A nanobody against a Pararobbsia DUF2795 protein, one substitution at a time

Let us begin with the starting design, a nanobody of 125 residues that sat against a DUF2795 domain-containing protein from Pararobbsia, mainly by way of its CDR3 loop. Every structure and binding outcome you will hear about came from a computational prediction, and none was measured. Residues are numbered sequentially along each chain, without an antibody numbering scheme.

The target sequence, possibly one domain of the protein, was: MSDHRDKRASRPAHSSASRGTRLPNPIEVQKALGGLAYPASKRALVECARARGAKHEIVSTLDQLPDGDYVGPAAISRAMGKLWH

The starting nanobody was: DVQLVESGGGSVQAGGSLRLSCAASGKTFSIHAMGWFRQAPGKEREGVAAGMTGGGLTYYADSVKGRFTVSLDNAENTVYLQMNSLKPEDTALYYCAASDFPGFLTPDREFYDYWGQGTQVTVSS

Computed backbone of the complex, before any changes:
């Protein structure tokens, strides 16, 4: 009962997306965002990762981050950790 | 823990102005962002404006850009919302909110851990 709140009904669930909701390798994320100027929007993170040729899983994970402005890599790591929960 | 108390709500004619204030007390050293959300009847609570306590970043919803100004007084642990050129569509219960999530400014309510009880703003045509 406590985990069956109806709020979950508005979010699509796909078996093919299960890997994209896991924490990626922090070193791969760091490499994907090399040279990025901060503060950066979520869109800027995704664009940087794509331009650097990051794996599809890395780009997808960045795209799932909350909208907002990130002041540095530590904030990105914290936001990814919050998604894990 | 952290308590937030809003003031400054009220009724005003369209085109008018109001200034909201929100004072934080308690363990305020952990607050990294403060801001304002609003909820109109039948609608979801939405982010209106927010700022980093360390400065440098602000957020405004598109519907309020150019009309509303958020400001923070770190010495007083207080956030303000100056609301100008008010429209009937701005009628809502306005909530002060604070986040202890460092390095990130967002309109996403899930990142705000502390909330006031709200102050009503009513804009008549």
């Amino acid at each position: 009962m406590s985990d069956h709140r109806d709020k979950r009904a508005s979010r699509p669930a796909h078996s093919s997306a299960s890997r994209g909701t896991r924490l990626p390798n922090p070193i791969e994320v760091q490499k994907a965002l090399g040279g990025l100027a901060y503060p950066a929007s979520k869109r800027a993170l995704v664009e940087c990762a794509r331009a650097r040729g990051a794996k599809h899983e890395i780009v997808s994970t960045l795209d799932q981050l909350p909208d907002g402005d990130y002041v540095g890599p530590a904030a990105i790591s914290r936001a990814m950790g919050k998604l894990w929960h | 823990d952290v308590q937030l108390v809003e003031s400054g709500g009220g009724s005003v004619q369209a085109g008018g102005s109001l200034r909201l204030s929100c004072a934080a007390s308690g363990k305020t050293f952990s607050i990294h962002a403060m801001g304002w959300f609003r909820q109109a009847p039948g609608k979801e609570r939405e982010g209106v404006a927010a700022g980093m306590t360390g400065g440098g970043l602000t957020y405004y919803a598109d519907s309020v850009k150019g009309r509303f100004t958020v400001s923070l007084d770190n010495a007083e642990n207080t956030v303000y919302l100056q609301m100008n050129s008010l429209k009937p569509e701005d009628t809502a219960l306005y909530y002060c909110a604070a986040s202890d999530f460092p390095g990130f400014l967002t309109p996403d309510r899930e990142f705000y851990d502390y909330w006031g009880q709200g102050t009503q703003v009513t804009v008549s045509s």

The site had two parts, a loop running from target P66 to V71 and a helical surface carrying R78, A79 and K82. Along the loop, binder G103 and L105 made backbone-to-backbone hydrogen bonds with V71 and D69, and binder T106 hydrogen-bonded to the backbone of D67. Binder F104 lay across the stretch from P66 to Y70.

On the helical side, binder F101 rested against R78, A79 and K82, while binder P102 touched R78 and hydrogen-bonded to it through its own backbone. Binder F111 spanned the two parts, from P66 to K82. From CDR2, L57 reached target P39 and D69. Each candidate carried one new substitution in the nanobody and was compared with the best design so far, which I will call the parent.

We start in CDR3. Following F101L, the complex showed severely impaired predicted binding. The phenylalanine had lain against target R78, A79 and K82, and with leucine the nanobody could not be placed reliably. Arginine and lysine have long hydrocarbon stems that can lie along a flat ring, and a smaller, branched side chain probably covered them less well.

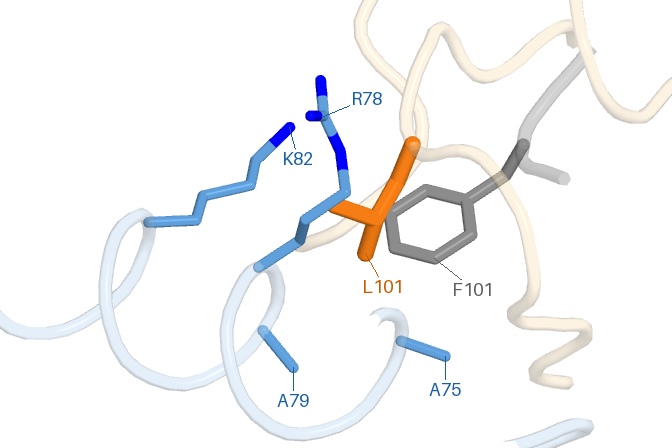
F101L is shown with target A75, R78, A79 and K82, with the old side chain in gray, the new one in orange and the target's residues in blue. The close-ups each come from a single predicted structure, whose polar contacts are dashed; the description keeps to bonds found in a majority of the models.

The binder bearing F101W was predicted to stick to the target worse than the parent. This setback was milder than leucine's, though the binding mode was again uncertain. Tryptophan kept an aromatic face to offer target R78, A79 and K82, but its larger ring system may have been an awkward fit. The phenylalanine stayed.

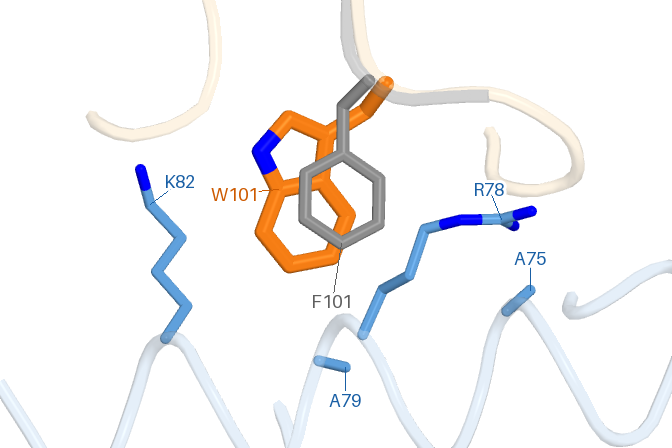
F101W, laid onto the parent's pose, is shown with target A75, R78, A79 and K82.

Computationally, the binder carrying G55S bound favorably compared with the parent. Neither the glycine nor the serine at this CDR2 position kept steady contact with the target, but nearby binder M52 now leaned against target V71. Serine allows fewer backbone conformations than glycine, so it may have helped CDR2 settle with the methionine in reach. This candidate became the parent.

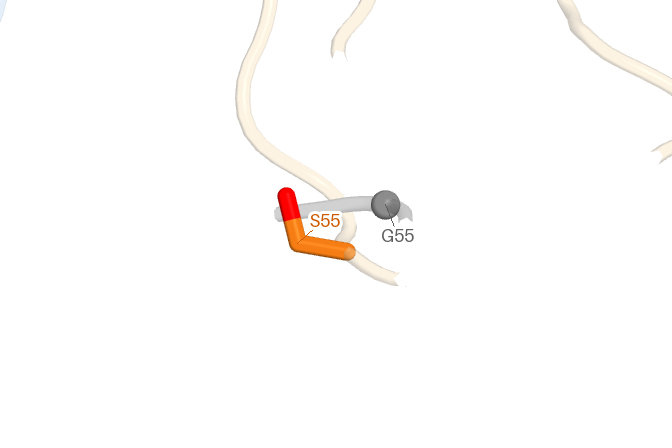
G55S is shown in close-up, with no target residue near enough to be drawn.

With G103T, back in CDR3, predicted binding went down sharply. The glycine had paired its backbone with that of target V71, and the threonine variant gave no dependable arrangement. Such pairing brings two chains very close, and a side chain that branches right beside the backbone may have been hard to accommodate.

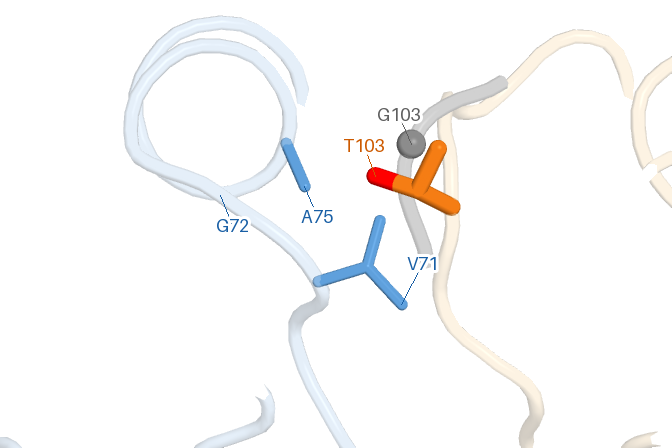
G103T is shown with target V71, G72 and A75.

Following F104Y, the modelled complex showed greatly impaired binding. The phenylalanine had covered the target loop from P66 to Y70, whereas the tyrosine variant found no trustworthy position. The only addition was a hydroxyl, which makes the side chain longer and needs a hydrogen-bond partner. I would infer that it lacked either the room or the partner.

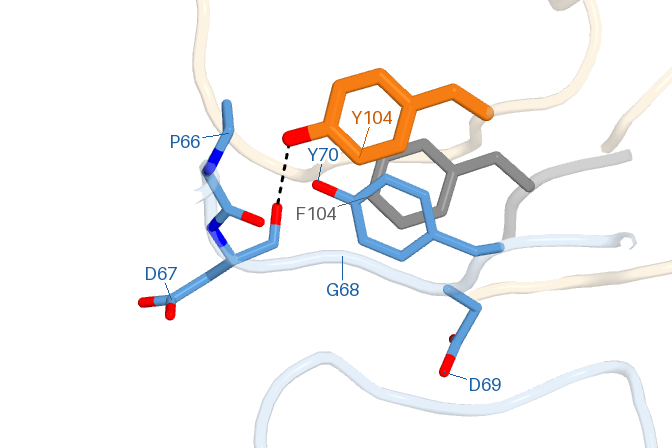
F104Y is shown with target P66, D67, G68, D69 and Y70.

The binder bearing G103L was expected to stick far worse than the parent. Leucine branches farther from the backbone than threonine does, yet the glycine's hydrogen bond with target V71 again gave way to an unresolved interface. Hydrophobic bulk did not appear to help, even with a valine close by.

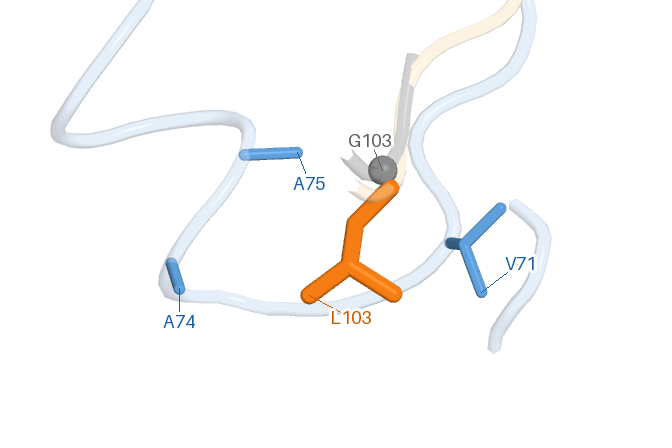
G103L is shown with target V71, A74 and A75.

In the calculations, the binder carrying L57R bound very unfavorably compared with the parent. This CDR2 leucine had rested on target P39, a simple nonpolar contact. You might imagine an arginine reaching the acidic D69 nearby, but no reliable complex emerged to support that. A long, charged side chain was probably a poor partner for the proline ring.

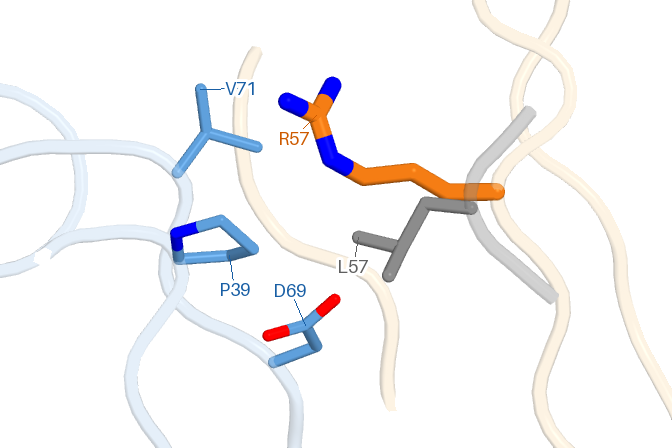
L57R is shown with target P39, D69 and V71.

What happened to predicted binding with F101Y was that it fell steeply. Tyrosine retained the ring that had met target R78, A79 and K82, yet how the variant bound was left in doubt. Taken with leucine and tryptophan, this suggested a spot suited to phenylalanine's particular shape, with little tolerance for a polar tip.

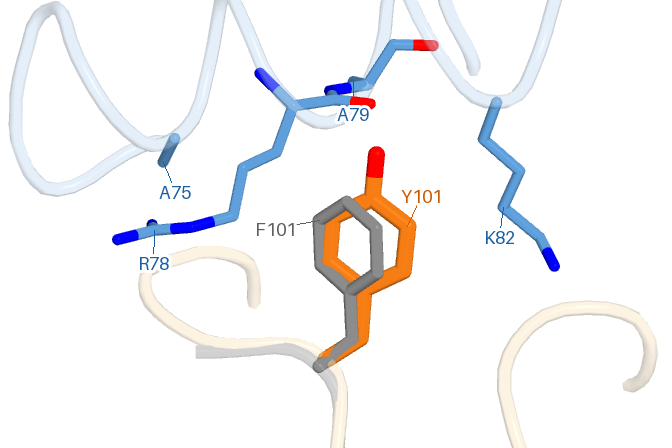
F101Y, laid onto the parent's pose, is shown with target A75, R78, A79 and K82.

Following G103A, the complex showed much weaker computed binding. Where glycine had bonded to the backbone of target V71, one added methyl group was enough to leave the nanobody without a convincing placement. Either space was very tight, or the loop needed a backbone conformation that glycine adopts more easily than other residues.

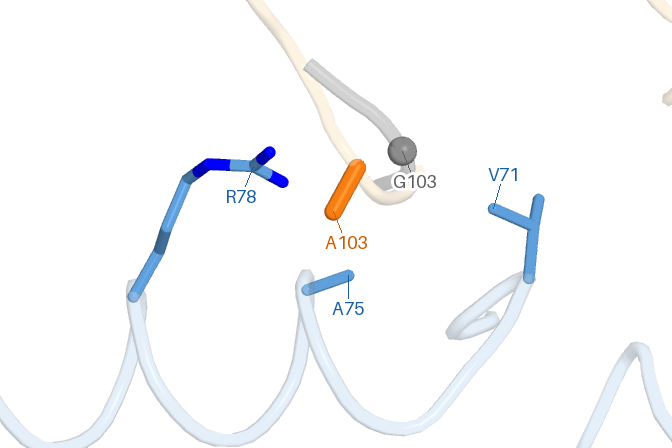
G103A, laid onto the parent's pose, is shown with target V71, A75 and R78.

The binder bearing F104N was predicted to hold the target far less well than the parent. A small polar amide replaced the ring lying over target P66 to Y70, and no clear binding mode remained. Since asparagine is smaller than phenylalanine, crowding was an unlikely cause. What it shared with tyrosine was a polar group, which this surface seemed to disfavor.

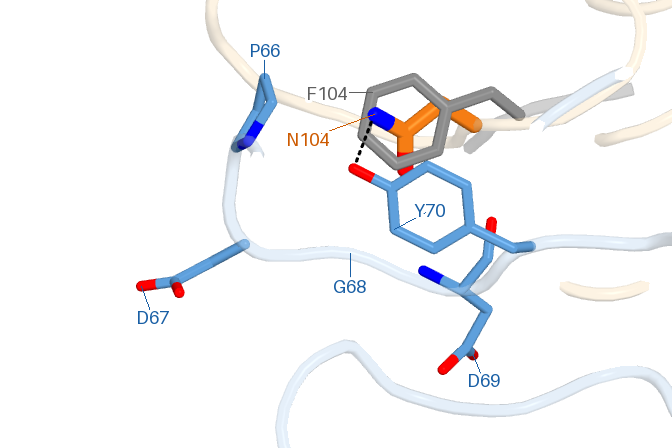
F104N is shown with target P66, D67, G68, D69 and Y70.

Computationally, the binder carrying L105F bound much less favorably than the parent. The backbone hydrogen bond with target D69 survived, but elsewhere binder F111 lost touch with target K82. The bulkier ring may have shifted CDR3, although the contacts did not fully explain so large a drop. Notice that keeping a residue's own hydrogen bond was no guarantee for the rest of the interface.

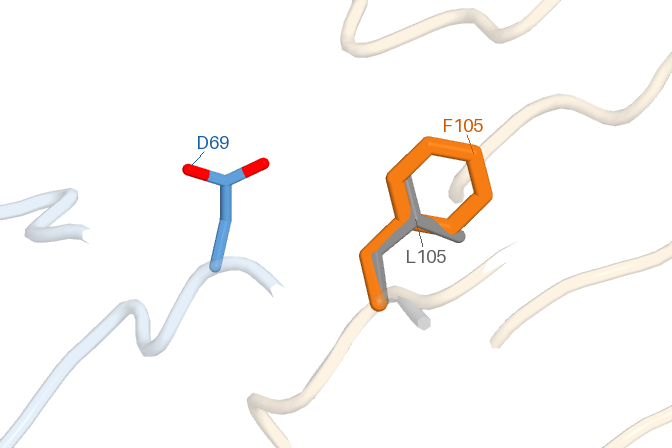
L105F is shown with target D69.

With F111W, predicted binding went up. The phenylalanine had touched target P66 and K82, and tryptophan kept both while also reaching A79 and L83 on the helix. Here there was apparently spare nonpolar surface for a broader ring to cover, so the side chain could bridge loop and helix more fully. This candidate, with G55S and F111W, became the parent.

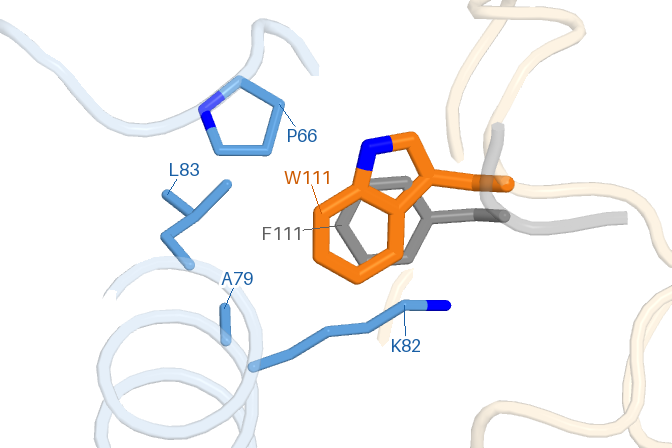
F111W is shown with target P66, A79, K82 and L83.

Following L105R, the complex showed heavily impaired binding in the prediction. The leucine's contact had been a backbone hydrogen bond with target D69, which arginine could in principle have made too, but this variant could not be positioned with any certainty. As both phenylalanine and arginine fared badly, the leucine side chain may have helped to shape CDR3 itself.

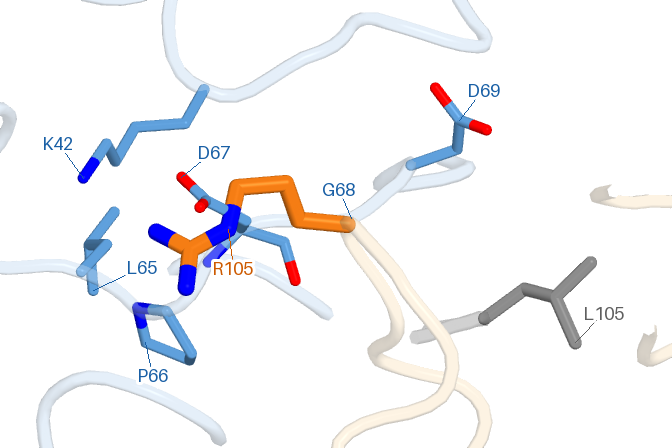
L105R, laid onto the parent's pose, is shown with target K42 and the stretch from L65 to D69.

The binder bearing G103K was modelled as sticking far worse than the parent. This time we had an interface to inspect. The lysine kept the backbone bond with target V71 and even lay against that valine. Meanwhile, binder F101 lost target K82, binder P102 lost its hydrogen bond to R78, and binder W111 lost L83. All of those losses were on the helical side, suggesting that making room for a side chain at 103 pried CDR3 away from the helix.

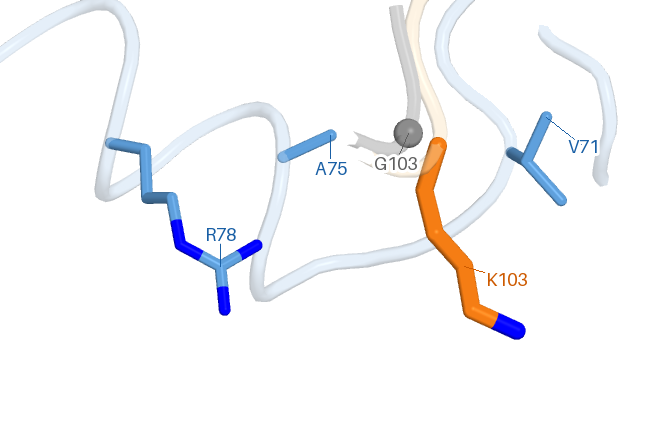
G103K is shown with target V71, A75 and R78.

By computation, the binder carrying G103S bound very poorly compared with the parent. Serine is small and polar, but it too turned the glycine's pairing with target V71 into an uncertain complex. Small, large, nonpolar and charged replacements had all fared badly, so the likely problem was having a side chain there at all.

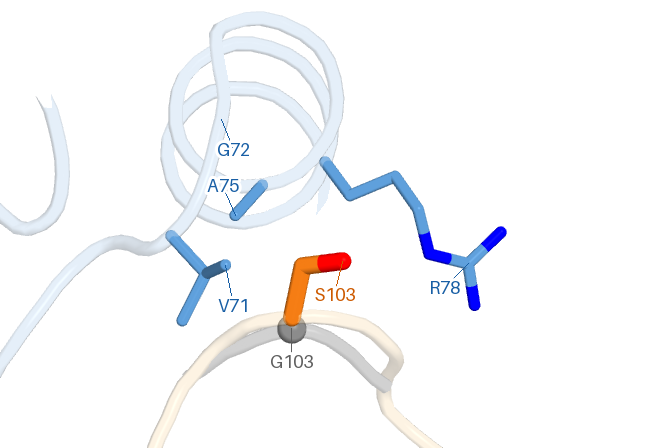
G103S is shown with target V71, G72, A75 and R78.

What happened to expected binding with P102L was that it dropped a long way. Leucine still touched target R78, but the hydrogen bond from the binder backbone to that arginine was gone. Proline's ring restricts the backbone, and it may have held the carbonyl oxygen in the orientation that bond required.

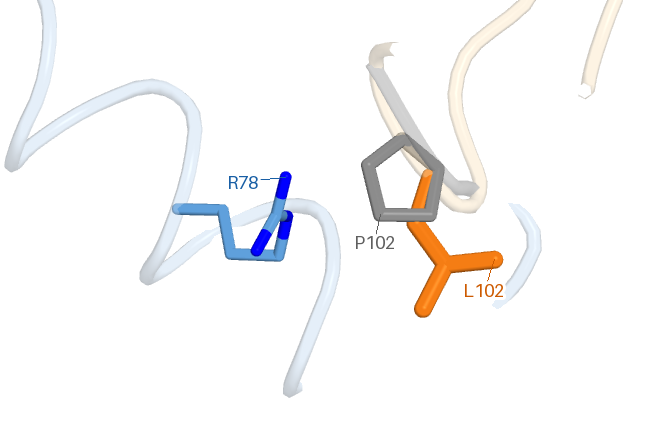
P102L is shown with target R78, with the parent laid onto the new pose.

Following P107L, the complex showed improved predicted binding. This proline had only grazed target D67, and the leucine made no lasting contact with the target. The gain appeared in CDR2, where binder Y59 now lay against target G68 and D69. Releasing the proline's constraint may have let the nanobody seat itself a little differently, an indirect effect like that proposed for G55S. P107L joined the earlier two substitutions in the new parent.

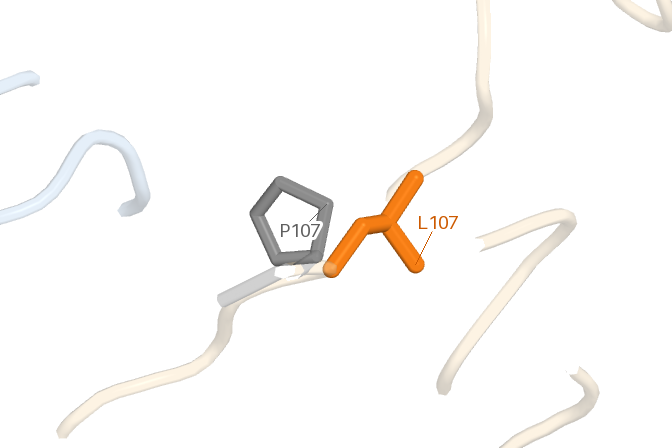
P107L is shown with the parent laid onto the new pose and no target residue near enough to be drawn.

The binder bearing F104W was predicted to stick much worse than the parent. In place of phenylalanine's spread over target P66 to Y70, there was no credible docking arrangement. Tryptophan is larger and carries a polar ring nitrogen, and either feature could have counted against it.

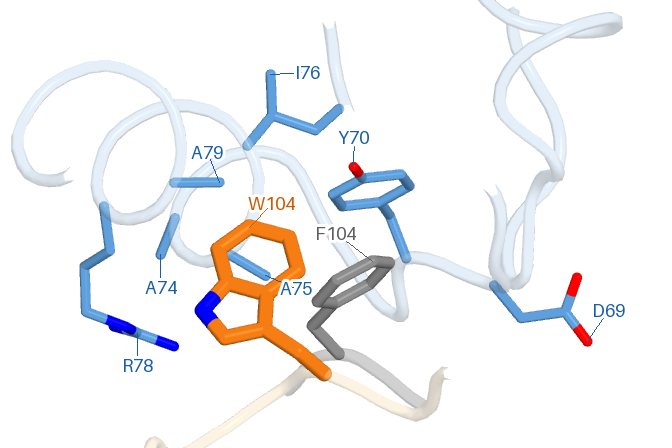
F104W, laid onto the parent's pose, is shown with target D69, Y70 and residues from A74 to A79.

Computationally, the binder carrying F104L bound favorably compared with the parent. Leucine touched only target G68 and Y70, giving up phenylalanine's contacts with P66, D67 and D69, so breadth of contact did not explain the gain. Set beside tyrosine, asparagine and tryptophan, it suggested a place for a wholly nonpolar side chain no larger than phenylalanine, with leucine perhaps fitting more comfortably. The substitution was kept.

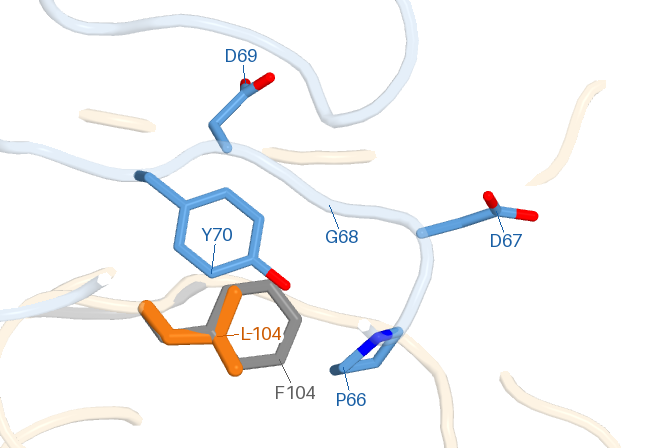
F104L is shown with target P66, D67, G68, D69 and Y70.

That candidate was the best overall. It combined G55S, F104L, P107L and F111W, and it was predicted to bind far better than the starting design, with a confidently modelled interface. The original hydrogen bonds were all present, and binder D108 also rested against target P66.

The final sequence was: DVQLVESGGGSVQAGGSLRLSCAASGKTFSIHAMGWFRQAPGKEREGVAAGMTGSGLTYYADSVKGRFTVSLDNAENTVYLQMNSLKPEDTALYYCAASDFPGLLTLDREWYDYWGQGTQVTVSS

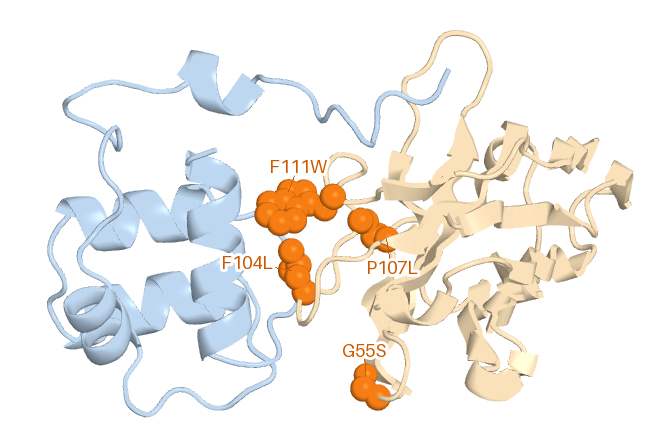
The whole final complex is shown with the target in pale blue, the binder in pale orange and the side chains that differ from the start as orange spheres.

So what did this target want from a binder? The predictions favored a CDR3 that paired closely with the target loop, hydrogen-bonding from binder positions 103, 105 and 106 to the backbone of V71, D69 and D67. That went with glycine at 103, leucine at 105, and a compact nonpolar side chain at 104, best of all leucine, against G68 and Y70. Facing the helix, they favored phenylalanine at 101, proline at 102 with its bond to R78, and a broad tryptophan at 111 reaching from P66 to L83.

Around that core, the predictions favored leucine at 57 against target P39, along with serine at 55 and leucine at 107, which seemed to act indirectly by bringing binder M52 and Y59 onto the target loop. What they advised against was any side chain at 103, polar groups or extra bulk at 104, arginine at 57, phenylalanine or arginine at 105, and the replacements tried at 101 and 102. A larger ring paid off only at 111, where there appeared to be more nonpolar surface to cover.